# A minibinder for a gamma-butyrobetaine hydroxylase-like domain

The target is the gamma-butyrobetaine hydroxylase-like N-terminal domain-containing protein from Ilumatobacter.

Target sequence: MAAHDIESIEVDRTKHVFIEFADGVTARFDLAPLRLACPCAECNSRRQQGRSVSVLAETKPDEITITEAAMQGAWGLNLDWSDGHSTGIYAFEKLRGWIDDRLVASHVTRPDPDLETNR

Starting binder sequence: RNYAGRILAQTPNFIAYAYILREGDDLFYIVVEDRVRGSRRTIRFFVYRVSEREARRLVRRYRLRVVDQ

This is the structural model for those sequences.
Amino acid sequence: MAAHDIESIEVDRTKHVFIEFADGVTARFDLAPLRLACPCAECNSRRQQGRSVSVLAETKPDEITITEAAMQGAWGLNLDWSDGHSTGIYAFEKLRGWIDDRLVASHVTRPDPDLETNR
Amino acid sequence: RNYAGRILAQTPNFIAYAYILREGDDLFYIVVEDRVRGSRRTIRFFVYRVSEREARRLVRRYRLRVVDQ
Repeated sequence: MAAHDIESIEVDRTKHVFIEFADGVTARFDLAPLRLACPCAECNSRRQQGRSVSVLAETKPDEITITEAAMQGAWGLNLDWSDGHSTGIYAFEKLRGWIDDRLVASHVTRPDPDLETNR
Repeated sequence: RNYAGRILAQTPNFIAYAYILREGDDLFYIVVEDRVRGSRRTIRFFVYRVSEREARRLVRRYRLRVVDQ
């Protein structure tokens, strides 16, 4: 079982994506930060060039929403956004890496080591 | 986007849709999408690894679709 394996995902289309990993780690991803961190090639290129990734998420962060959500294989979450962006696939490994690096996510919880070893 | 989910369970309060996800020859998962009746805002996904035998049983019992990766 890898640390980025998913137990559950809750998508609130107007507020956040909440993820529980199979090892008991949980985190919240608010929508604007998540949209601005989109790992697709187009967004990476824009970010590298200093261009806006999403004008809507940057200027009106409370108005960006998720219009559709779907699993991508067993390894990622495909999100369509209200700014029209639909090429973003968020690998669970990438999401877990952000949590571990203290980026993008908030409200991170981790299981008690004593309870995990008693499983 | 083509929707693969079939109804797994429903009550007055919610509908759960599911499908089997196959990755390669040996990896099977059931993906469950849970929707609360009367709410269009929240979607929950649950992912459970299952054996091939369990996957075939669930397909038979609930007429689930199998999605290959």

All structures and binding changes described here are computational predictions, not experimental observations.

## The binder's strands along the target's edge

Step 1 puts arginine in place of Val31, in binder strand 3, and the modelled interaction is essentially unchanged. Valine only grazes target Met71, whereas the longer arginine hydrogen-bonds to the backbone of target Ala69. The binder shifts, however, and its Arg1 loses a salt bridge to target Asp80, so gains and losses may cancel. The starting design remains the parent sequence, the best so far, on which each step builds.

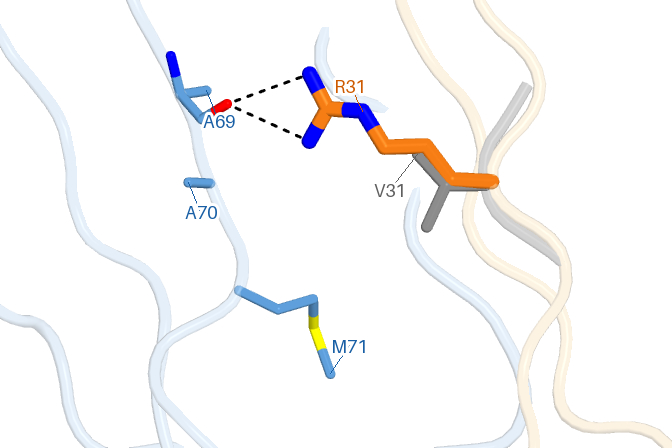
Arginine (orange) in place of Val31 (gray) near target Ala69, Ala70 and Met71 (blue), with the old binder laid onto the new pose. In every panel, a dashed line is a polar contact in that particular model; the text follows the consensus of the predictions, so the two can differ.

Step 2, aspartate in place of Tyr48 in strand 4, underperforms in silico. Tyrosine lightly touches target Glu7, and the variant cannot be placed reliably. Repulsion between the two carboxylates is a plausible cause.

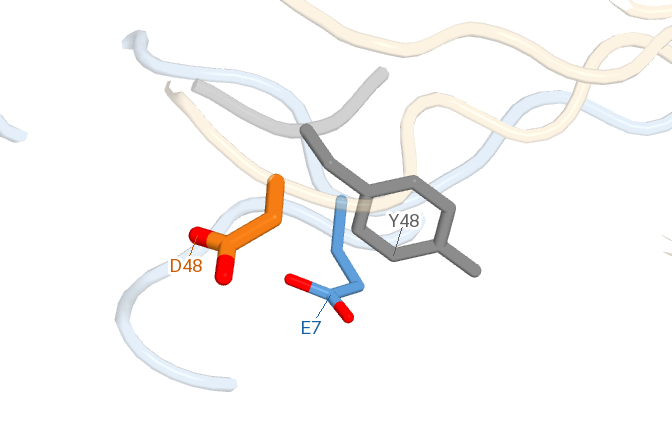
Aspartate in place of Tyr48 beside target Glu7, laid onto the earlier pose.

With leucine in place of Asp68 in strand 5, step 3 makes the modelled interaction much stronger. Neither residue holds a steady contact with the target, so direct contacts do not explain the gain. The binder repositions: its Leu21 moves from target Gly73 to Met71, and its Tyr29 from target Ala74 to Ile6 and Met71. Removing a charge may indirectly favor this hydrophobic packing. The variant becomes the parent sequence.

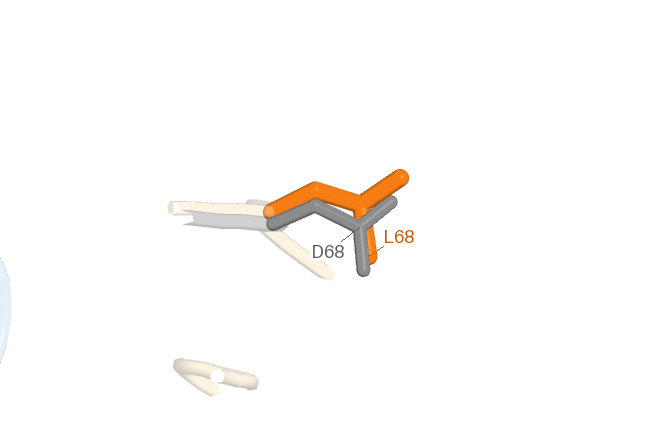
Leucine in place of Asp68, with the old binder laid onto the new pose.

Step 4, glutamate in place of Arg40 in strand 4, is computed to be highly unfavorable. Arginine brushes target Glu68; glutamate gains a backbone hydrogen bond to target Arg13 but brings its negative charge near Glu68. The pose shifts, and despite new contacts elsewhere, binder Leu21 leaves target Met71 and binder Tyr29 leaves target Ile6. Charge repulsion may drive this rearrangement.

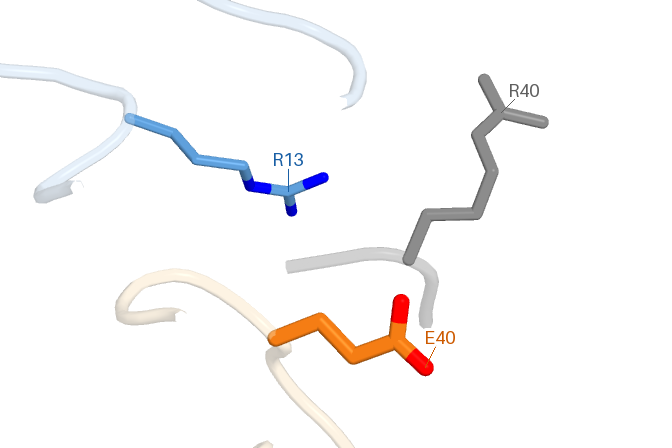
Glutamate in place of Arg40 near target Arg13, with the old binder laid onto the new pose.

Step 5 tries tryptophan in place of Tyr29 in strand 3, and the modelled interaction gets weaker. Both residues hydrogen-bond to the backbone of target Ile6, but the larger ring trades packing against target Ile6 and Met71 for Ala74. A small alanine probably offers less surface to bury, and a new contact between binder Val31 and Met71 apparently does not compensate.

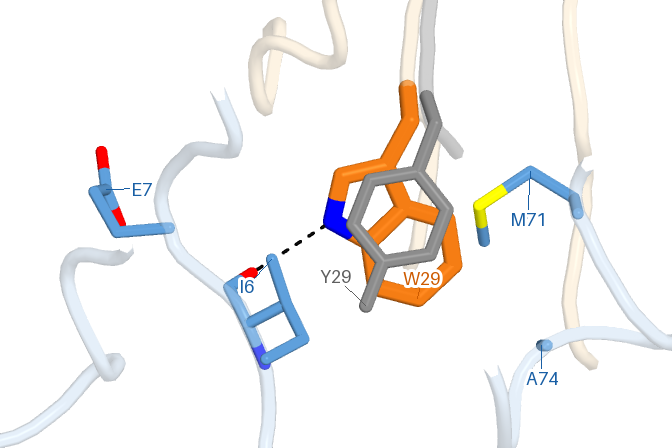
Tryptophan in place of Tyr29, with target Ile6, Glu7, Met71 and Ala74.

Step 6 combines arginine in place of Ser39, in a loop, with valine in place of Ile43, in strand 4. The pair outperforms the parent sequence in silico. Position 39 has no steady target contact before or after. In the parent sequence Ile43 only skims target Val11 and Arg13, while Val43 pairs backbone to backbone with Val11, as neighboring strands do in a β-sheet.

The binder also shifts, bringing its Leu21 to target Gly73 and its Glu23 and Phe28 to target Ala74, while its Tyr29 stops packing against target Ile6 and Met71. The smaller valine may let the strands settle together, but neither replacement is tested alone. Both join Leu68 in the parent sequence.

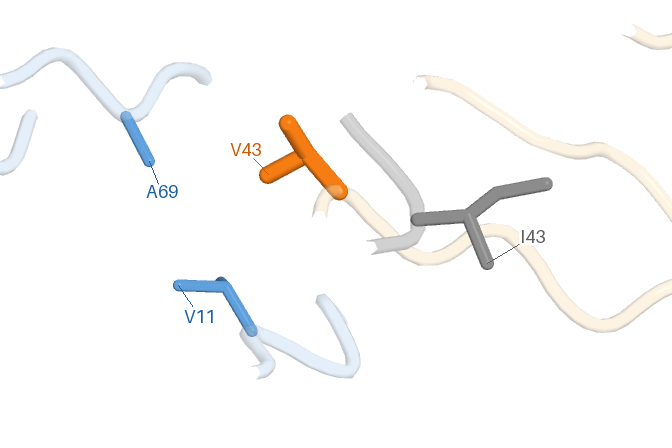
Valine in place of Ile43 near target Val11 and Ala69, with the old binder laid onto the new pose.

## Around target Met71 and the Gly73–Ala74 loop

In step 7, tryptophan in place of Glu23 (strand 2) and histidine in place of Phe45 (strand 4) make the modelled interaction far weaker. Glu23 rests against target Ala74 and hydrogen-bonds to its backbone. Phe45 pairs with the backbone of target Ile9 and nestles among Ile9, Ala69, Ala70 and Met71. The variant has no dependable pose. Polar histidine probably suits that nonpolar patch poorly, though the bulky tryptophan could also contribute.

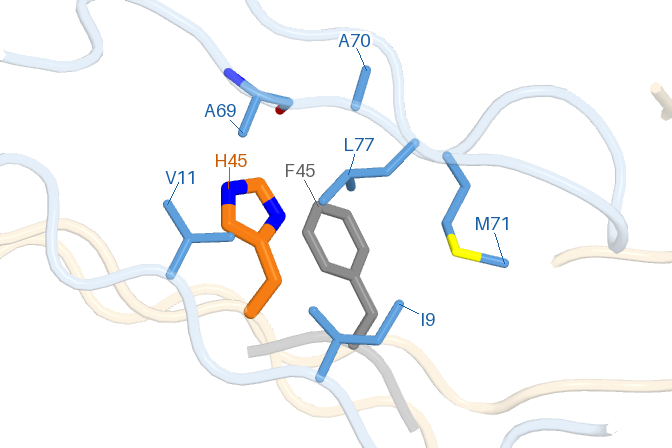
Histidine in place of Phe45 among target Ile9, Val11, Ala69, Ala70, Met71 and Leu77.

Step 8, glutamate in place of Arg37 in strand 3, is computed to be neutral. Neither side chain steadily engages the target, which may be why even a charge reversal is tolerated. The parent sequence stays as it is.

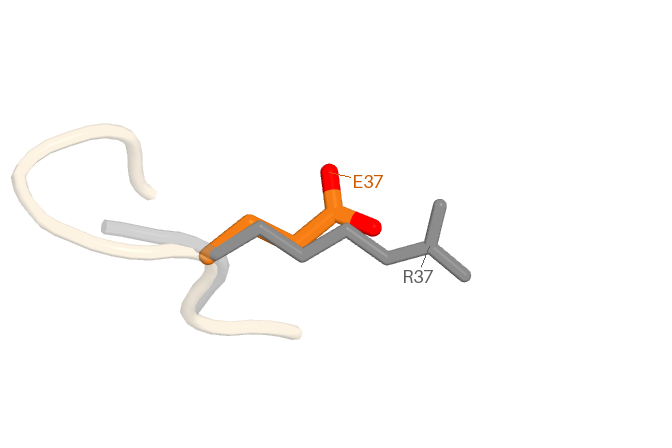
Glutamate in place of Arg37 on the binder.

Step 9 makes two replacements in strand 2, glutamine in place of Tyr19 and serine in place of Glu23. The modelled interaction stays about level, and neither is kept. Tyr19's faint contact with target Met71 disappears, as do Glu23's packing and hydrogen bond at target Ala74. These contacts therefore seem dispensable, at least in this combination.

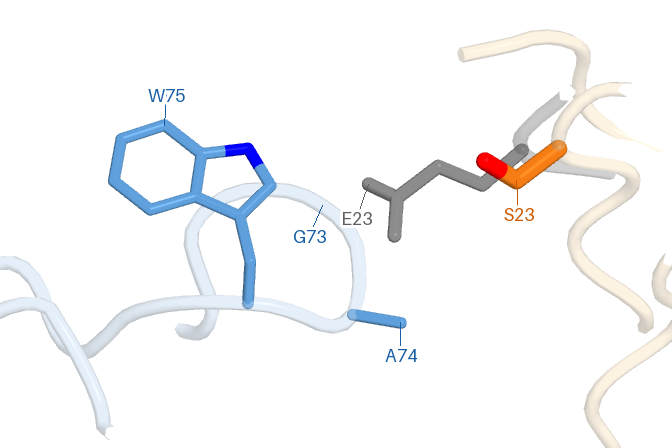
Serine in place of Glu23 beside target Gly73, Ala74 and Trp75.

Step 10, serine in place of Ile30 in strand 3, underperforms by a wide margin in silico. Isoleucine lies against target Met71, while serine makes no lasting contact. Methionine's flexible, nonpolar side chain suits a branched hydrocarbon partner, so lost packing is a likely cause. Serine may also support the binder's strand less well.

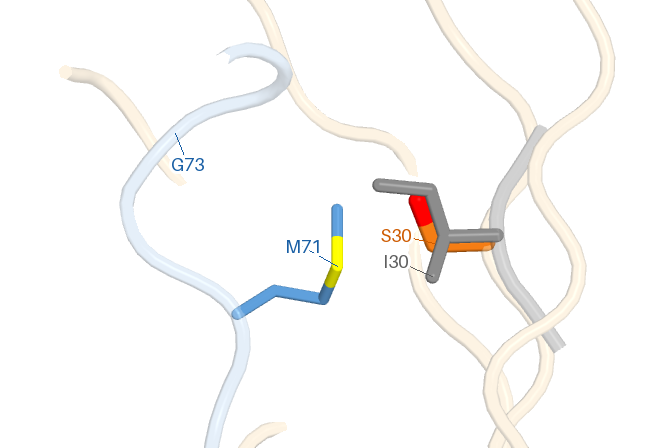
Serine in place of Ile30 near target Met71 and Gly73.

Step 11 brings valine in place of Leu21 (strand 2) and valine in place of Phe46 (strand 4), with no appreciable computed effect. Position 21 keeps target Gly73 but loses Ala74. Position 46 goes from packing against target Ser8 to merely grazing Glu7 and Ser8, and binder Arg44 stops packing against target Glu10. These contacts perhaps bury too little nonpolar surface to matter much. The parent sequence is retained.

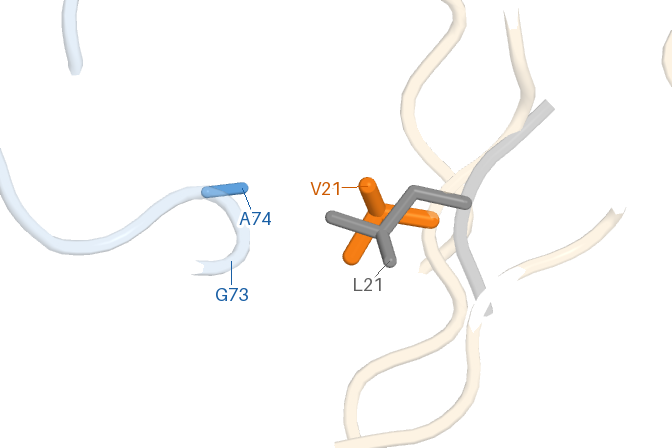
Valine in place of Leu21 beside target Gly73 and Ala74.

In step 12, tyrosine in place of Phe28 in strand 3 roughly matches the parent sequence in silico and is not adopted. Both rings rest on target Ala74, and the added hydroxyl appears to find no partner on the target.

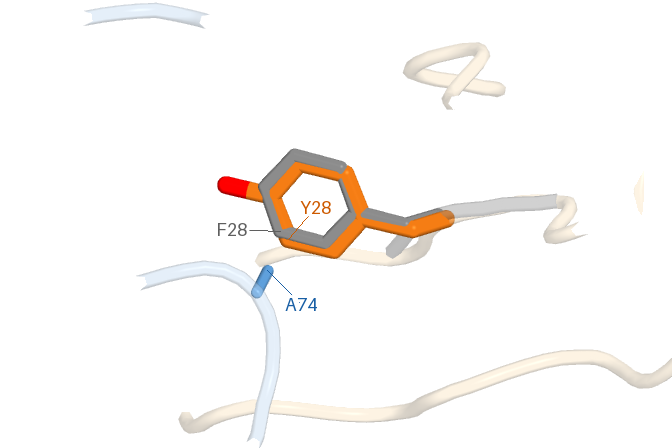
Tyrosine in place of Phe28 next to target Ala74.

## The charged flanks and the patch between them

Step 13 pairs methionine in place of Arg1, in the N-terminal loop, with leucine in place of Glu23. The result is computed to be very unfavorable. Arg1 forms a salt bridge with target Asp80, hydrogen-bonds to Asn78 and the Ser86 backbone, and lies against Ala70 and Asn78. Uncharged methionine keeps none of this. Leu23 touches target Gly73 and Ala74 without the former hydrogen bond, and binder Leu21 and Phe28 leave that loop as the pose shifts. Since step 9 tolerates losing Glu23, the loss of Arg1 is the likelier cause, though it is not isolated.

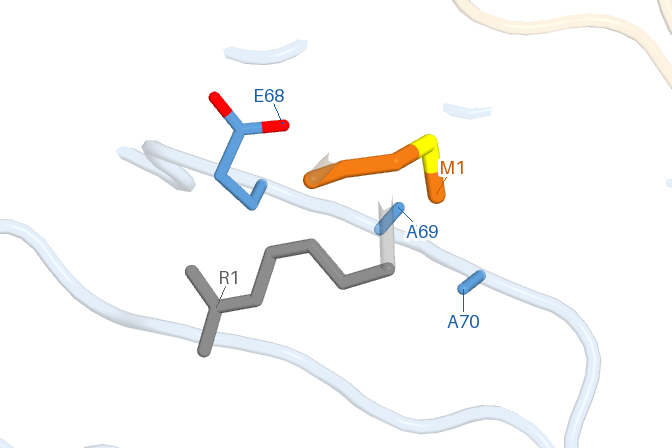
Methionine in place of Arg1 near target Glu68, Ala69 and Ala70, with the old binder laid onto the new pose.

With histidine in place of Leu21 and arginine in place of Ile30, step 14 makes the modelled interaction much weaker. The original side chains cover target Gly73 and Ala74, and Met71, respectively; the variant finds no reliable placement. A charge facing Met71 would fit poorly, in keeping with step 10, but the histidine may share responsibility.

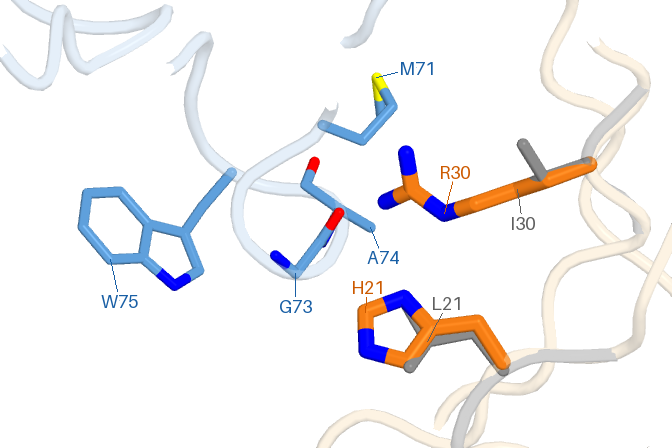
Histidine in place of Leu21 and arginine in place of Ile30, laid onto the earlier pose, with target Met71, Gly73, Ala74 and Trp75.

Step 15, phenylalanine in place of Tyr19 with aspartate in place of Glu23, underperforms in silico. The light touch on target Met71 and the contacts with target Ala74 vanish, and binder Val47 comes away from target Ile6. Step 9 loses the same Met71 and Ala74 contacts without penalty, so the lost Val47 packing may be the difference.

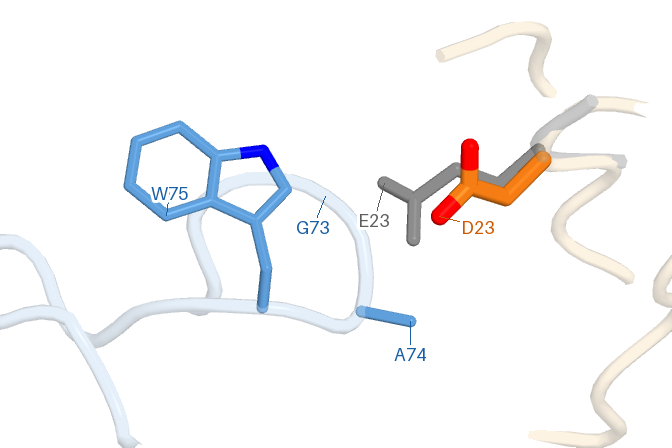
Aspartate in place of Glu23 beside target Gly73, Ala74 and Trp75.

Step 16 puts lysine in place of Arg41 in strand 4, and the modelled interaction weakens. Both residues pair with the backbone of target Arg13, but only arginine also packs against it, despite their like charges. Flat guanidinium groups can stack, so that packing may outweigh the repulsion.

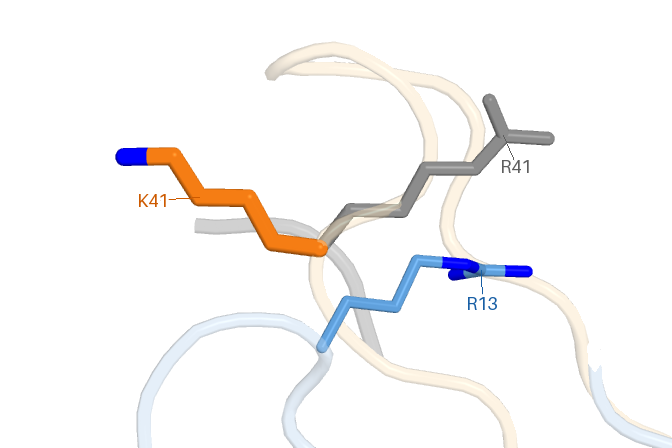
Lysine in place of Arg41 next to target Arg13.

In step 17, glutamate in place of Arg1 and threonine in place of Ile30 are together computed to be strongly unfavorable. Position 1 loses its network with target Asn78, Asp80 and Ser86, and position 30 loses target Met71. An acid is a poor partner for aspartate, and threonine is smaller and more polar than isoleucine, so either replacement could account for the decline.

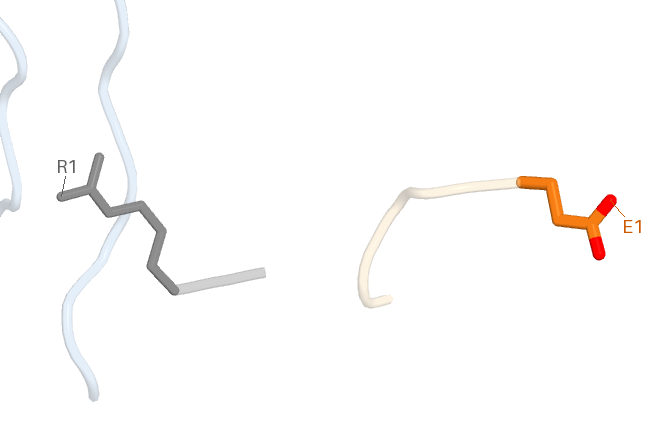
Glutamate in place of Arg1, with the old binder laid onto the new pose.

Step 18 introduces arginine in place of Glu23 and, in strand 4, lysine in place of Arg49. The variant greatly underperforms in silico. Arg23 only brushes target Ala74, although binder Gln69 now hydrogen-bonds to that residue's backbone. Lysine keeps the charge of Arg49 but loses its salt bridge to target Asp5, perhaps because its reach is shorter. The two effects cannot be separated.

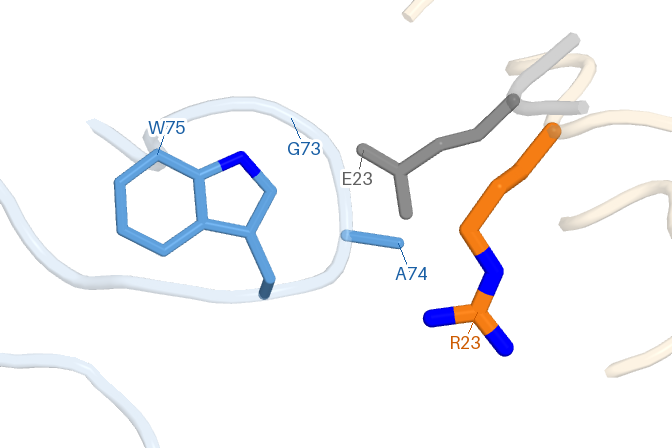
Arginine in place of Glu23 beside target Gly73, Ala74 and Trp75.

## The whole interface

The best design is the parent sequence from step 6, with leucine in place of Asp68, arginine in place of Ser39 and valine in place of Ile43. It far outperforms the starting design in silico, and its interface is predicted with confidence.

Final binder sequence: RNYAGRILAQTPNFIAYAYILREGDDLFYIVVEDRVRGRRRTVRFFVYRVSEREARRLVRRYRLRVVLQ

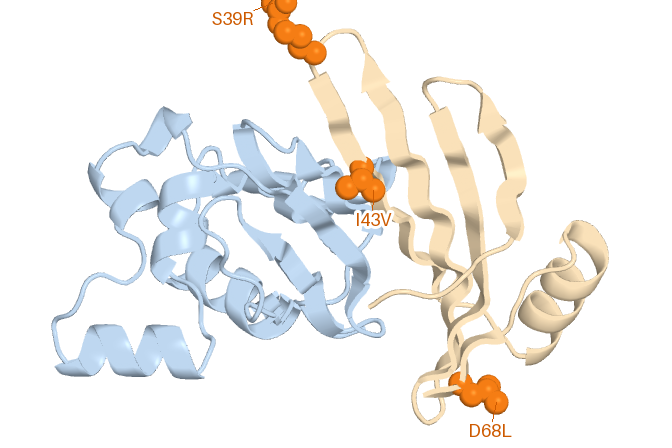
The final complex, with the target pale blue, the binder pale orange and side chains that differ from the start as orange spheres.

The predictions favor a binder that pairs with the target's strand edge, using the backbones of binder Arg41, Val43, Phe45 and Val47 against target Arg13, Val11, Ile9 and Glu7. Beside this pairing, they favor nonpolar side chains around target Met71. Binder Ile30 has the clearest support, with the ring of Phe45 and the compact Val47 covering the same patch.

On the flanks, the predictions favor arginine at binder position 41 against target Arg13, and probably at positions 1 and 49 against target Asp80 and Asp5, although those two are changed only in pairs. They also favor leucine over aspartate at binder position 68, despite its lack of steady contact. Binder positions 19, 21, 23, 28, 37 and 46 each tolerate at least one replacement, though most variants involving position 23 fare worse.

The replacements to avoid, by these predictions, are polar residues at binder position 30 and probably 45, acids at positions 40 and 48, tryptophan at 29, and lysine as a stand-in for arginine at 41.